The target was a YozE SAM-like domain-containing protein from Staphylococcaceae, possibly just one domain of the full protein.

Target sequence: MKNYSFYQYIRTRRGEASPIGLLAEHIAGDAMFPKYSDDYLELSDYLERNPYEDMPLSHYDTAFEDYRNWLEH

The site was a helical surface where the hydrophobic and aromatic residues Y40, L41, L57 and F64 lay among the acids D45, E48, D61 and E65, with R68 at one end. The binder was an 88-residue helical minibinder that faced this surface with its second and third helices and the loop between them.

Starting binder sequence: MSEEEKKREELEILRAVLIEVLEIAERNVDKEALKAILKLYLKYVIKYGGAEEMSKVREIFKVLKKEGKEKAIEAIKEALEEVEKKLQ

Predicted structure:
Amino acid sequence: MKNYSFYQYIRTRRGEASPIGLLAEHIAGDAMFPKYSDDYLELSDYLERNPYEDMPLSHYDTAFEDYRNWLEH
Amino acid sequence: MSEEEKKREELEILRAVLIEVLEIAERNVDKEALKAILKLYLKYVIKYGGAEEMSKVREIFKVLKKEGKEKAIEAIKEALEEVEKKLQ
């Protein structure tokens, strides 16, 4: 089981032509994003306070589910 | 075990936890106690649920903060109904 943060995971999704790929690009360009967190609520609260243009939080929820599944390998 | 069977088992776990959460919530607990119980439920959602269940828990926390305990309990009941519908 890997001990990676959500930030480390989501950066592997950069370049994908998908809502999660777009989320990855937003996060990569956000210098203030919590880079060491694996906490769902902390990151959800951050994204609610710092919303990205045209990026509903449902995409974050999908990305977090993918992150959890990725960690289980 | 198939993916469908695994998802069903995971939803049964979430259902059981939500029933206990509601029983505790309806004992006239204060807002901070309800928040703590919801954080416990979230741990189960992270382990056994998916994006839909995560989204619903986030909504319940927002309702608790903005609309108060009684409205949050209503939202928890909605979450239970949604899980039970998926199990039918």

All structures and binding effects described here were computed, and none was tested at the bench. Each mutant was built from and compared with the working design, meaning the best one up to that point, which at first was the starting binder.

## Mutant 1: R58→K

With R58→K in the binder's third helix, predicted binding was much weaker. The arginine had formed a salt bridge with target D61, hydrogen-bonded to target Y40 and lain against target L57, whereas the lysine mutant could not be placed reliably on the target. Since both residues are positive, charge alone was apparently insufficient. Arginine's longer reach and flat guanidinium group, which can serve several partners at once, may have been what counted.

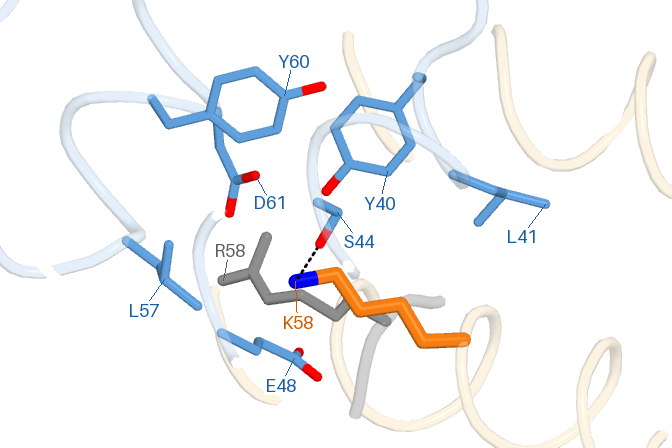
R58→K near target Y40, L57 and D61, with the old side chain in gray, the new one in orange and target residues in blue. Only one of the repeated predictions is pictured each time, with dashes for its possible hydrogen bonds; the text follows the consensus of the predictions, so the two can differ.

## Mutant 2: L42→E, A51→L, R58→K

Combining L42→E, A51→L and R58→K gave a large predicted loss, with no trustworthy bound arrangement. Binder L42, in the second helix, had rested on target Y40 and L41, a hydrophobic spot ill suited to a carboxylate. Binder A51, early in the third helix, had sat against target D61. Because R58→K was already damaging alone, the cost of the other two replacements could not be read from this mutant.

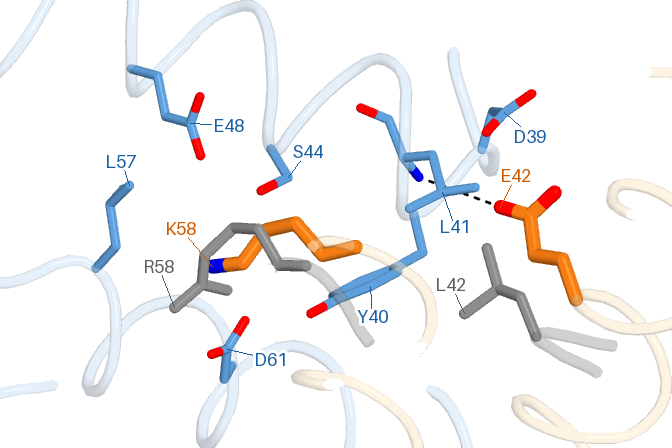
R58→K and L42→E, with target Y40, L41, L57 and D61 among the residues drawn.

## Mutant 3: L42→I, V45→L, R58→Y

The mutant carrying L42→I, V45→L and R58→Y came out far behind in the prediction, and its position on the target was uncertain. Tyrosine could not reproduce the arginine's salt bridge to target D61. Isoleucine kept binder position 42 hydrophobic but changed its shape, while binder V45 had only grazed target R68. Losing the arginine was a plausible cause, though no replacement was isolated.

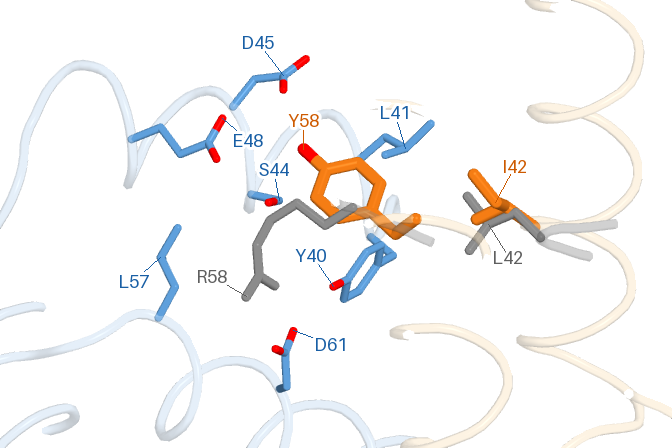
R58→Y and L42→I laid onto the earlier design's pose, near target Y40, L41, L57 and D61.

## Mutant 4: S55→N

S55→N, in the third helix, was expected to make a weaker binder. Serine and asparagine both made only marginal contact with target Y40 and D61, so the contacts did not explain the difference. The starting binder remained the working design.

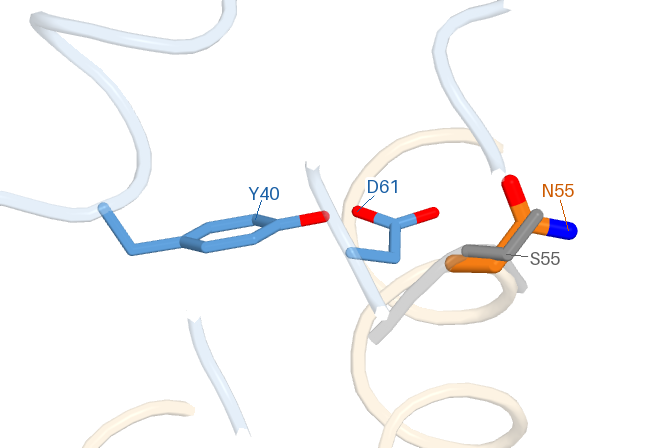
S55→N beside target Y40 and D61.

## Mutant 5: I46→V, G49→A, M54→I

Together, I46→V, G49→A and M54→I produced a predicted gain. In the second helix, V46 kept the isoleucine's packing on target Y40 and F64 and its backbone hydrogen bond to target R68, but no longer packed against that arginine. In the loop, A49 preserved glycine's backbone bond to R68. In the third helix, M54 had touched target Y40, F64 and E65, with a backbone hydrogen bond to Y40, while I54 packed on Y40 and D61.

Neighboring contacts shifted too. Binder K43 settled against target L41 and binder A51 against target T62, and binder E10 came near the like-charged target E65. Binder F61 lost its contact with target L41, and binder K62 its salt bridge to target E48. Shorter, less flexible hydrophobic residues may have fitted better around Y40, but no single replacement could be credited. All three were carried into the working design.

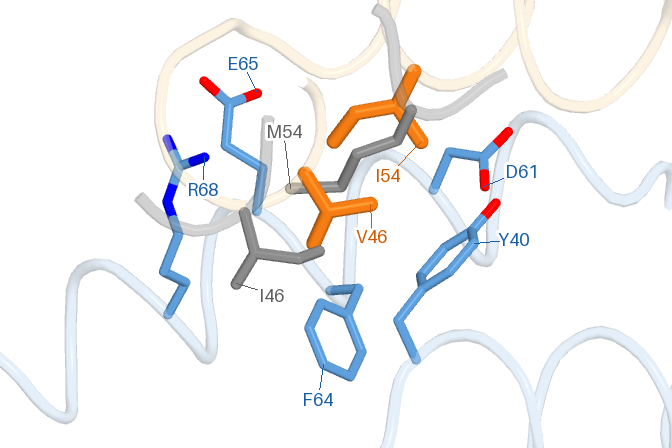
I46→V and M54→I around target Y40, D61, F64, E65 and R68.

## Mutant 6: L42→F

Predicted binding fell sharply with L42→F. The leucine had packed against target Y40 and L41, but the phenylalanine held no consistent contact with the target. Binder K43 also came off L41, and new packing by binder R58 on Y40 and binder F61 on L41 did not compensate. The rigid ring probably could not fit where leucine did, suggesting that shape mattered here as well as hydrophobicity.

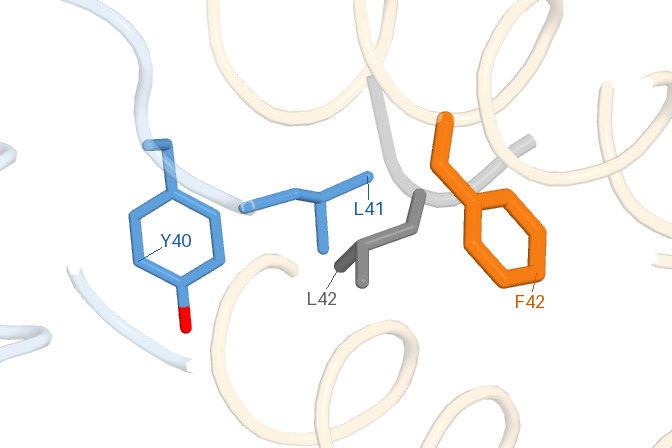
L42→F next to target Y40 and L41.

## Mutant 7: A49→Q

A49→Q, in the loop, brought a large predicted loss. The backbone hydrogen bond to target R68 survived, and the changes appeared elsewhere: binder K43 stopped packing on target L41, binder R58 stopped packing on target D61, and binder E10 moved away from target E65. A longer side chain might have disturbed the loop and the helices it joined, although the local contacts gave no direct explanation.

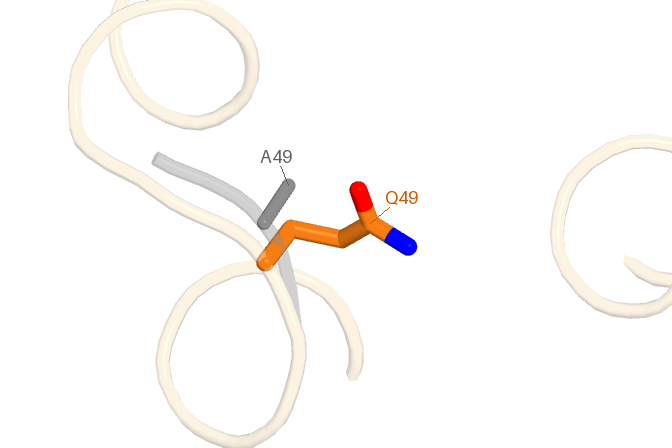
A49→Q, with no target residue close enough to be drawn.

## Mutant 8: K39→R, K47→L, A49→V

With K39→R, K47→L and A49→V, the binder came out behind in the prediction. In the second helix, K39 had only brushed target L41, whereas R39 packed on it and added a salt bridge to target D45. Binder positions 47 and 49 kept their backbone bonds to target R68. However, binder V46 lost its packing on target F64, and binder R58 its packing on target D61. The new salt bridge may have been outweighed by a looser central fit, though the replacement responsible was not identified.

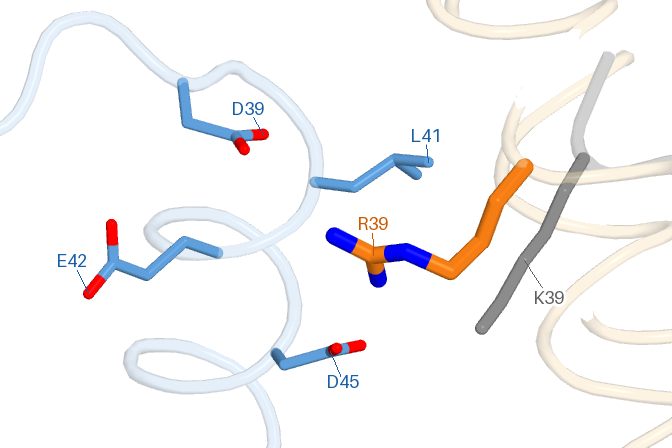
K39→R near target D39, L41, E42 and D45.

## Mutant 9: K43→R, V45→I, S55→G

K43→R, V45→I and S55→G left predicted binding essentially unchanged. Binder R43 retained the lysine's packing on target L41 and gained a salt bridge to target D39. Binder I45, like the valine, scarcely reached target R68. Glycine at binder position 55 gave up the hydrogen bond that serine made to target D61 in the working design. A gain and a loss may have canceled, or each may have mattered little. None of the three was kept.

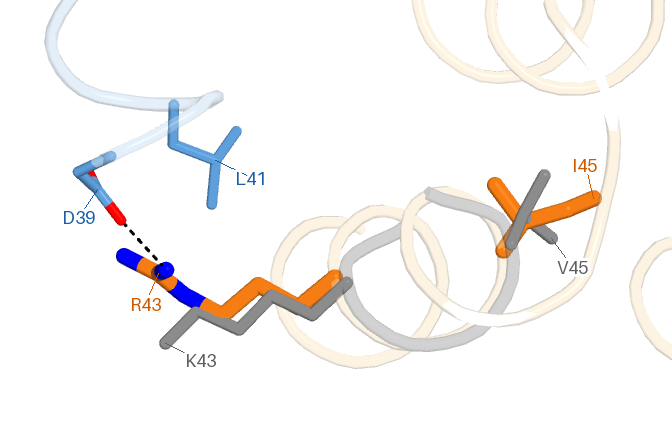
K43→R and V45→I, shown with target D39 and L41.

## Mutant 10: A51→I

A51→I was expected to give a far weaker binder. The alanine had nestled against target T62 and E65, with a backbone hydrogen bond to E65, and the isoleucine mutant yielded no dependable complex. A backbone bond requires a close approach, so there was probably little room for a bulky, branched side chain.

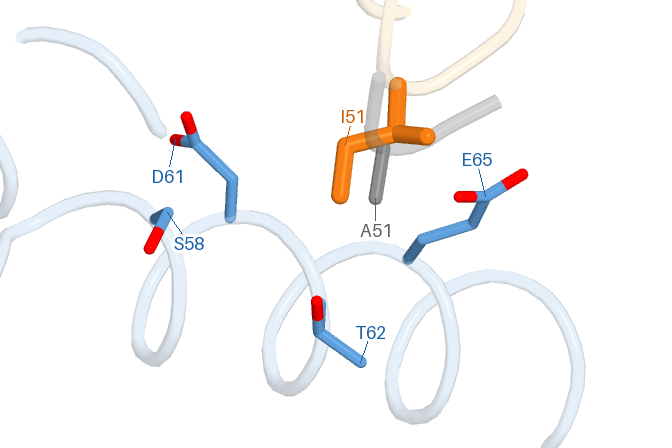
A51→I facing target S58, D61, T62 and E65.

## Mutant 11: K39→D

For K39→D, predicted binding was much weaker. Both residues made only glancing contact with target L41, so packing did not account for the result. Electrostatics offered a possible reason, since the replacement turned a positive charge negative near an acidic stretch of the target that included D45.

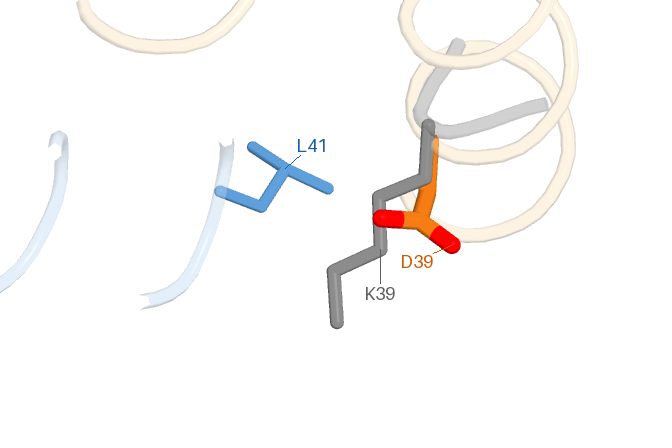
K39→D beside target L41.

## Mutant 12: V46→R, I54→F, K65→Y

A large predicted loss followed V46→R, I54→F and K65→Y, and the model did not settle on a convincing complex. Binder V46 and I54 had both packed on target Y40, while binder K65, in the third helix, had formed a salt bridge with target E48. The mutant put a long cation at a hydrophobic contact near target R68, added bulk beside Y40 and removed a charge pair. Any of these could have contributed.

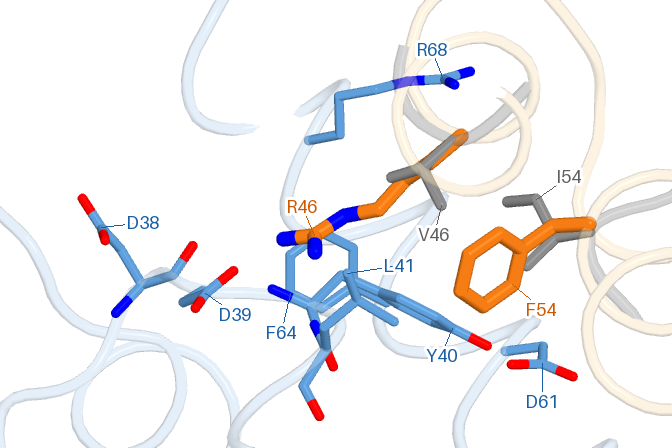
V46→R and I54→F laid onto the earlier design's pose, near target Y40, D61, F64 and R68.

## Mutant 13: A51→M

A51→M fell well behind in the prediction. Alanine's close fit against target T62 and E65 gave way to an uncertain binding arrangement. Methionine is unbranched and flexible, yet it fared poorly just as isoleucine had, which pointed to size as the likely problem at binder position 51.

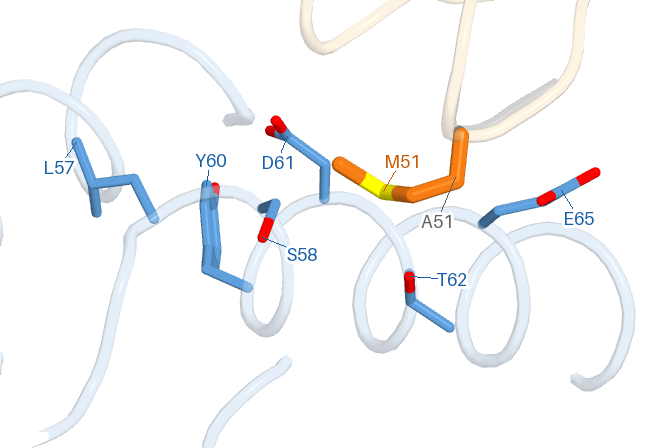
A51→M laid onto the earlier design's pose, near target D61, T62 and E65.

## Mutant 14: I54→H

Predicted binding dropped steeply with I54→H. The isoleucine had packed on target Y40 and D61, and with histidine there was no reliable placement from which to read contacts. A flat, polar ring was presumably a poor substitute for an aliphatic side chain against the tyrosine, despite its potential for hydrogen bonding.

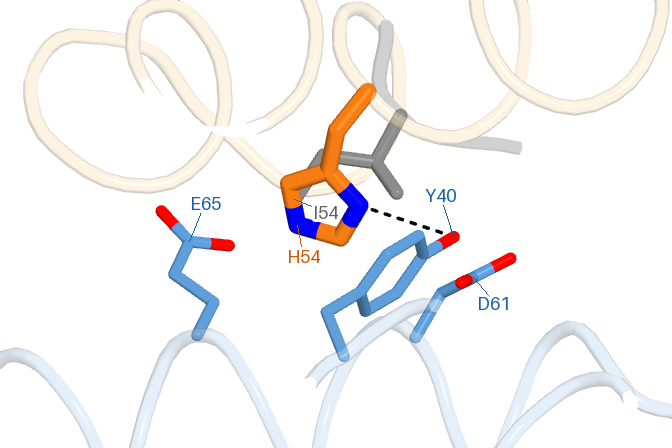
I54→H among target Y40, D61 and E65.

## Mutant 15: Y48→D

Y48→D, at the end of the second helix, resulted in a large predicted loss and a poorly defined complex. The tyrosine had made little contact with the target beyond grazing R68, so its interface contacts did not explain this. It may have supported the binder's own structure near the loop, a job that a small, charged aspartate would do poorly.

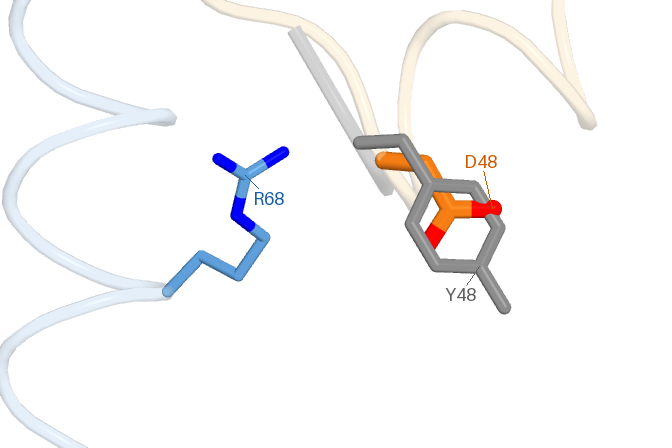
Y48→D near target R68.

## Mutant 16: K62→M

With K62→M in the third helix, predicted binding was stronger. In the working design the lysine had hardly touched target E48, whereas methionine packed against both E48 and target L57. Binder K66 also gained a salt bridge to E48, while binder R58 lost its hydrogen bond to target Y40. The likely benefit was that an underused charge became a flexible hydrophobic side chain able to cover L57, leaving nearby lysines to pair with the acid. M62 joined the working design.

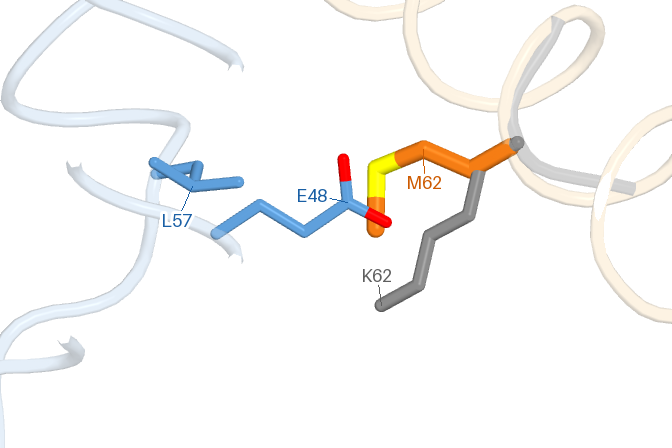
K62→M alongside target E48 and L57.

## Mutant 17: K66→R

K66→R came out about level in the prediction. The arginine kept the salt bridge to target E48 and added some packing against it, to no clear benefit. Either positive residue seemed adequate at this binder position, in contrast to position 58, and the lysine stayed.

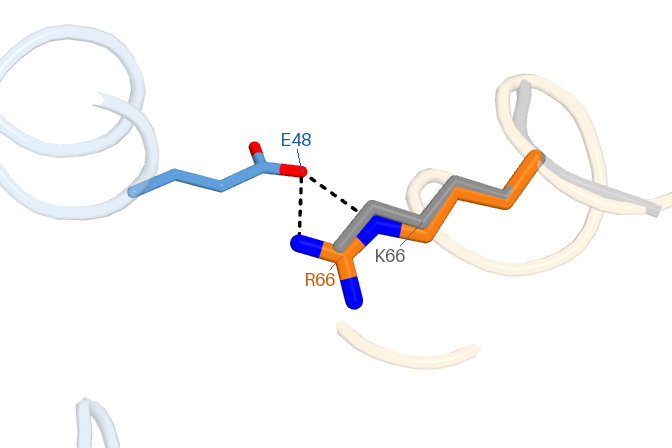
K66→R next to target E48.

## Mutant 18: I54→L, E59→R, A79→K

The combination of I54→L, E59→R and A79→K was expected to bind far more weakly, and no credible complex emerged. Only I54 had been in steady contact with the target, at Y40 and D61. Binder E59 lay in the third helix and binder A79 in the fourth. Leucine's different branching may have spoiled the fit, but effects of the two new positive charges on the binder could not be excluded.

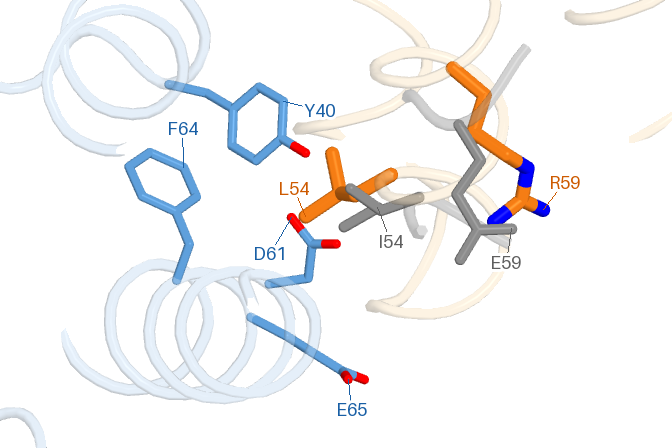
I54→L and E59→R, shown with target Y40, D61, F64 and E65.

## The final design and what the target favored

The best design was mutant 16, which carried I46→V, G49→A, M54→I and K62→M. Its predicted binding was much stronger than that of the starting binder, and its interface was modeled with confidence.

Final binder sequence: MSEEEKKREELEILRAVLIEVLEIAERNVDKEALKAILKLYLKYVVKYAGAEEISKVREIFMVLKKEGKEKAIEAIKEALEEVEKKLQ

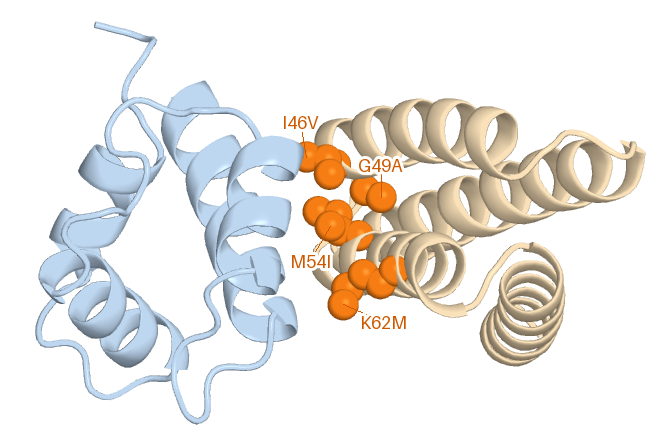
The final complex, with the target in pale blue, the binder in pale orange and side chains that differ from the start as orange spheres.

The predictions favored a closely fitted aliphatic patch, with binder L42, V46 and I54 surrounding target Y40 and extending to target L41 and F64. A methionine at binder position 62 added coverage of target L57. Small residues suited the loop and the start of the third helix, where binder A51 sat against target T62 and E65, and binder positions 46, 47 and 49 made backbone hydrogen bonds with target R68.

For the target's acids, the predictions favored arginine specifically at binder position 58, paired with target D61, which also accepted a hydrogen bond from binder S55. Binder K65 and K66 paired with target E48, and arginine served about as well at 66. Mutants that added salt bridges to target D39 or D45 showed no net predicted gain.

The changes to avoid, according to the models, were rings at binder positions 42 and 54, bulk at 51, glutamine at 49, asparagine at 55, lysine at 58, and aspartate at 39 or 48.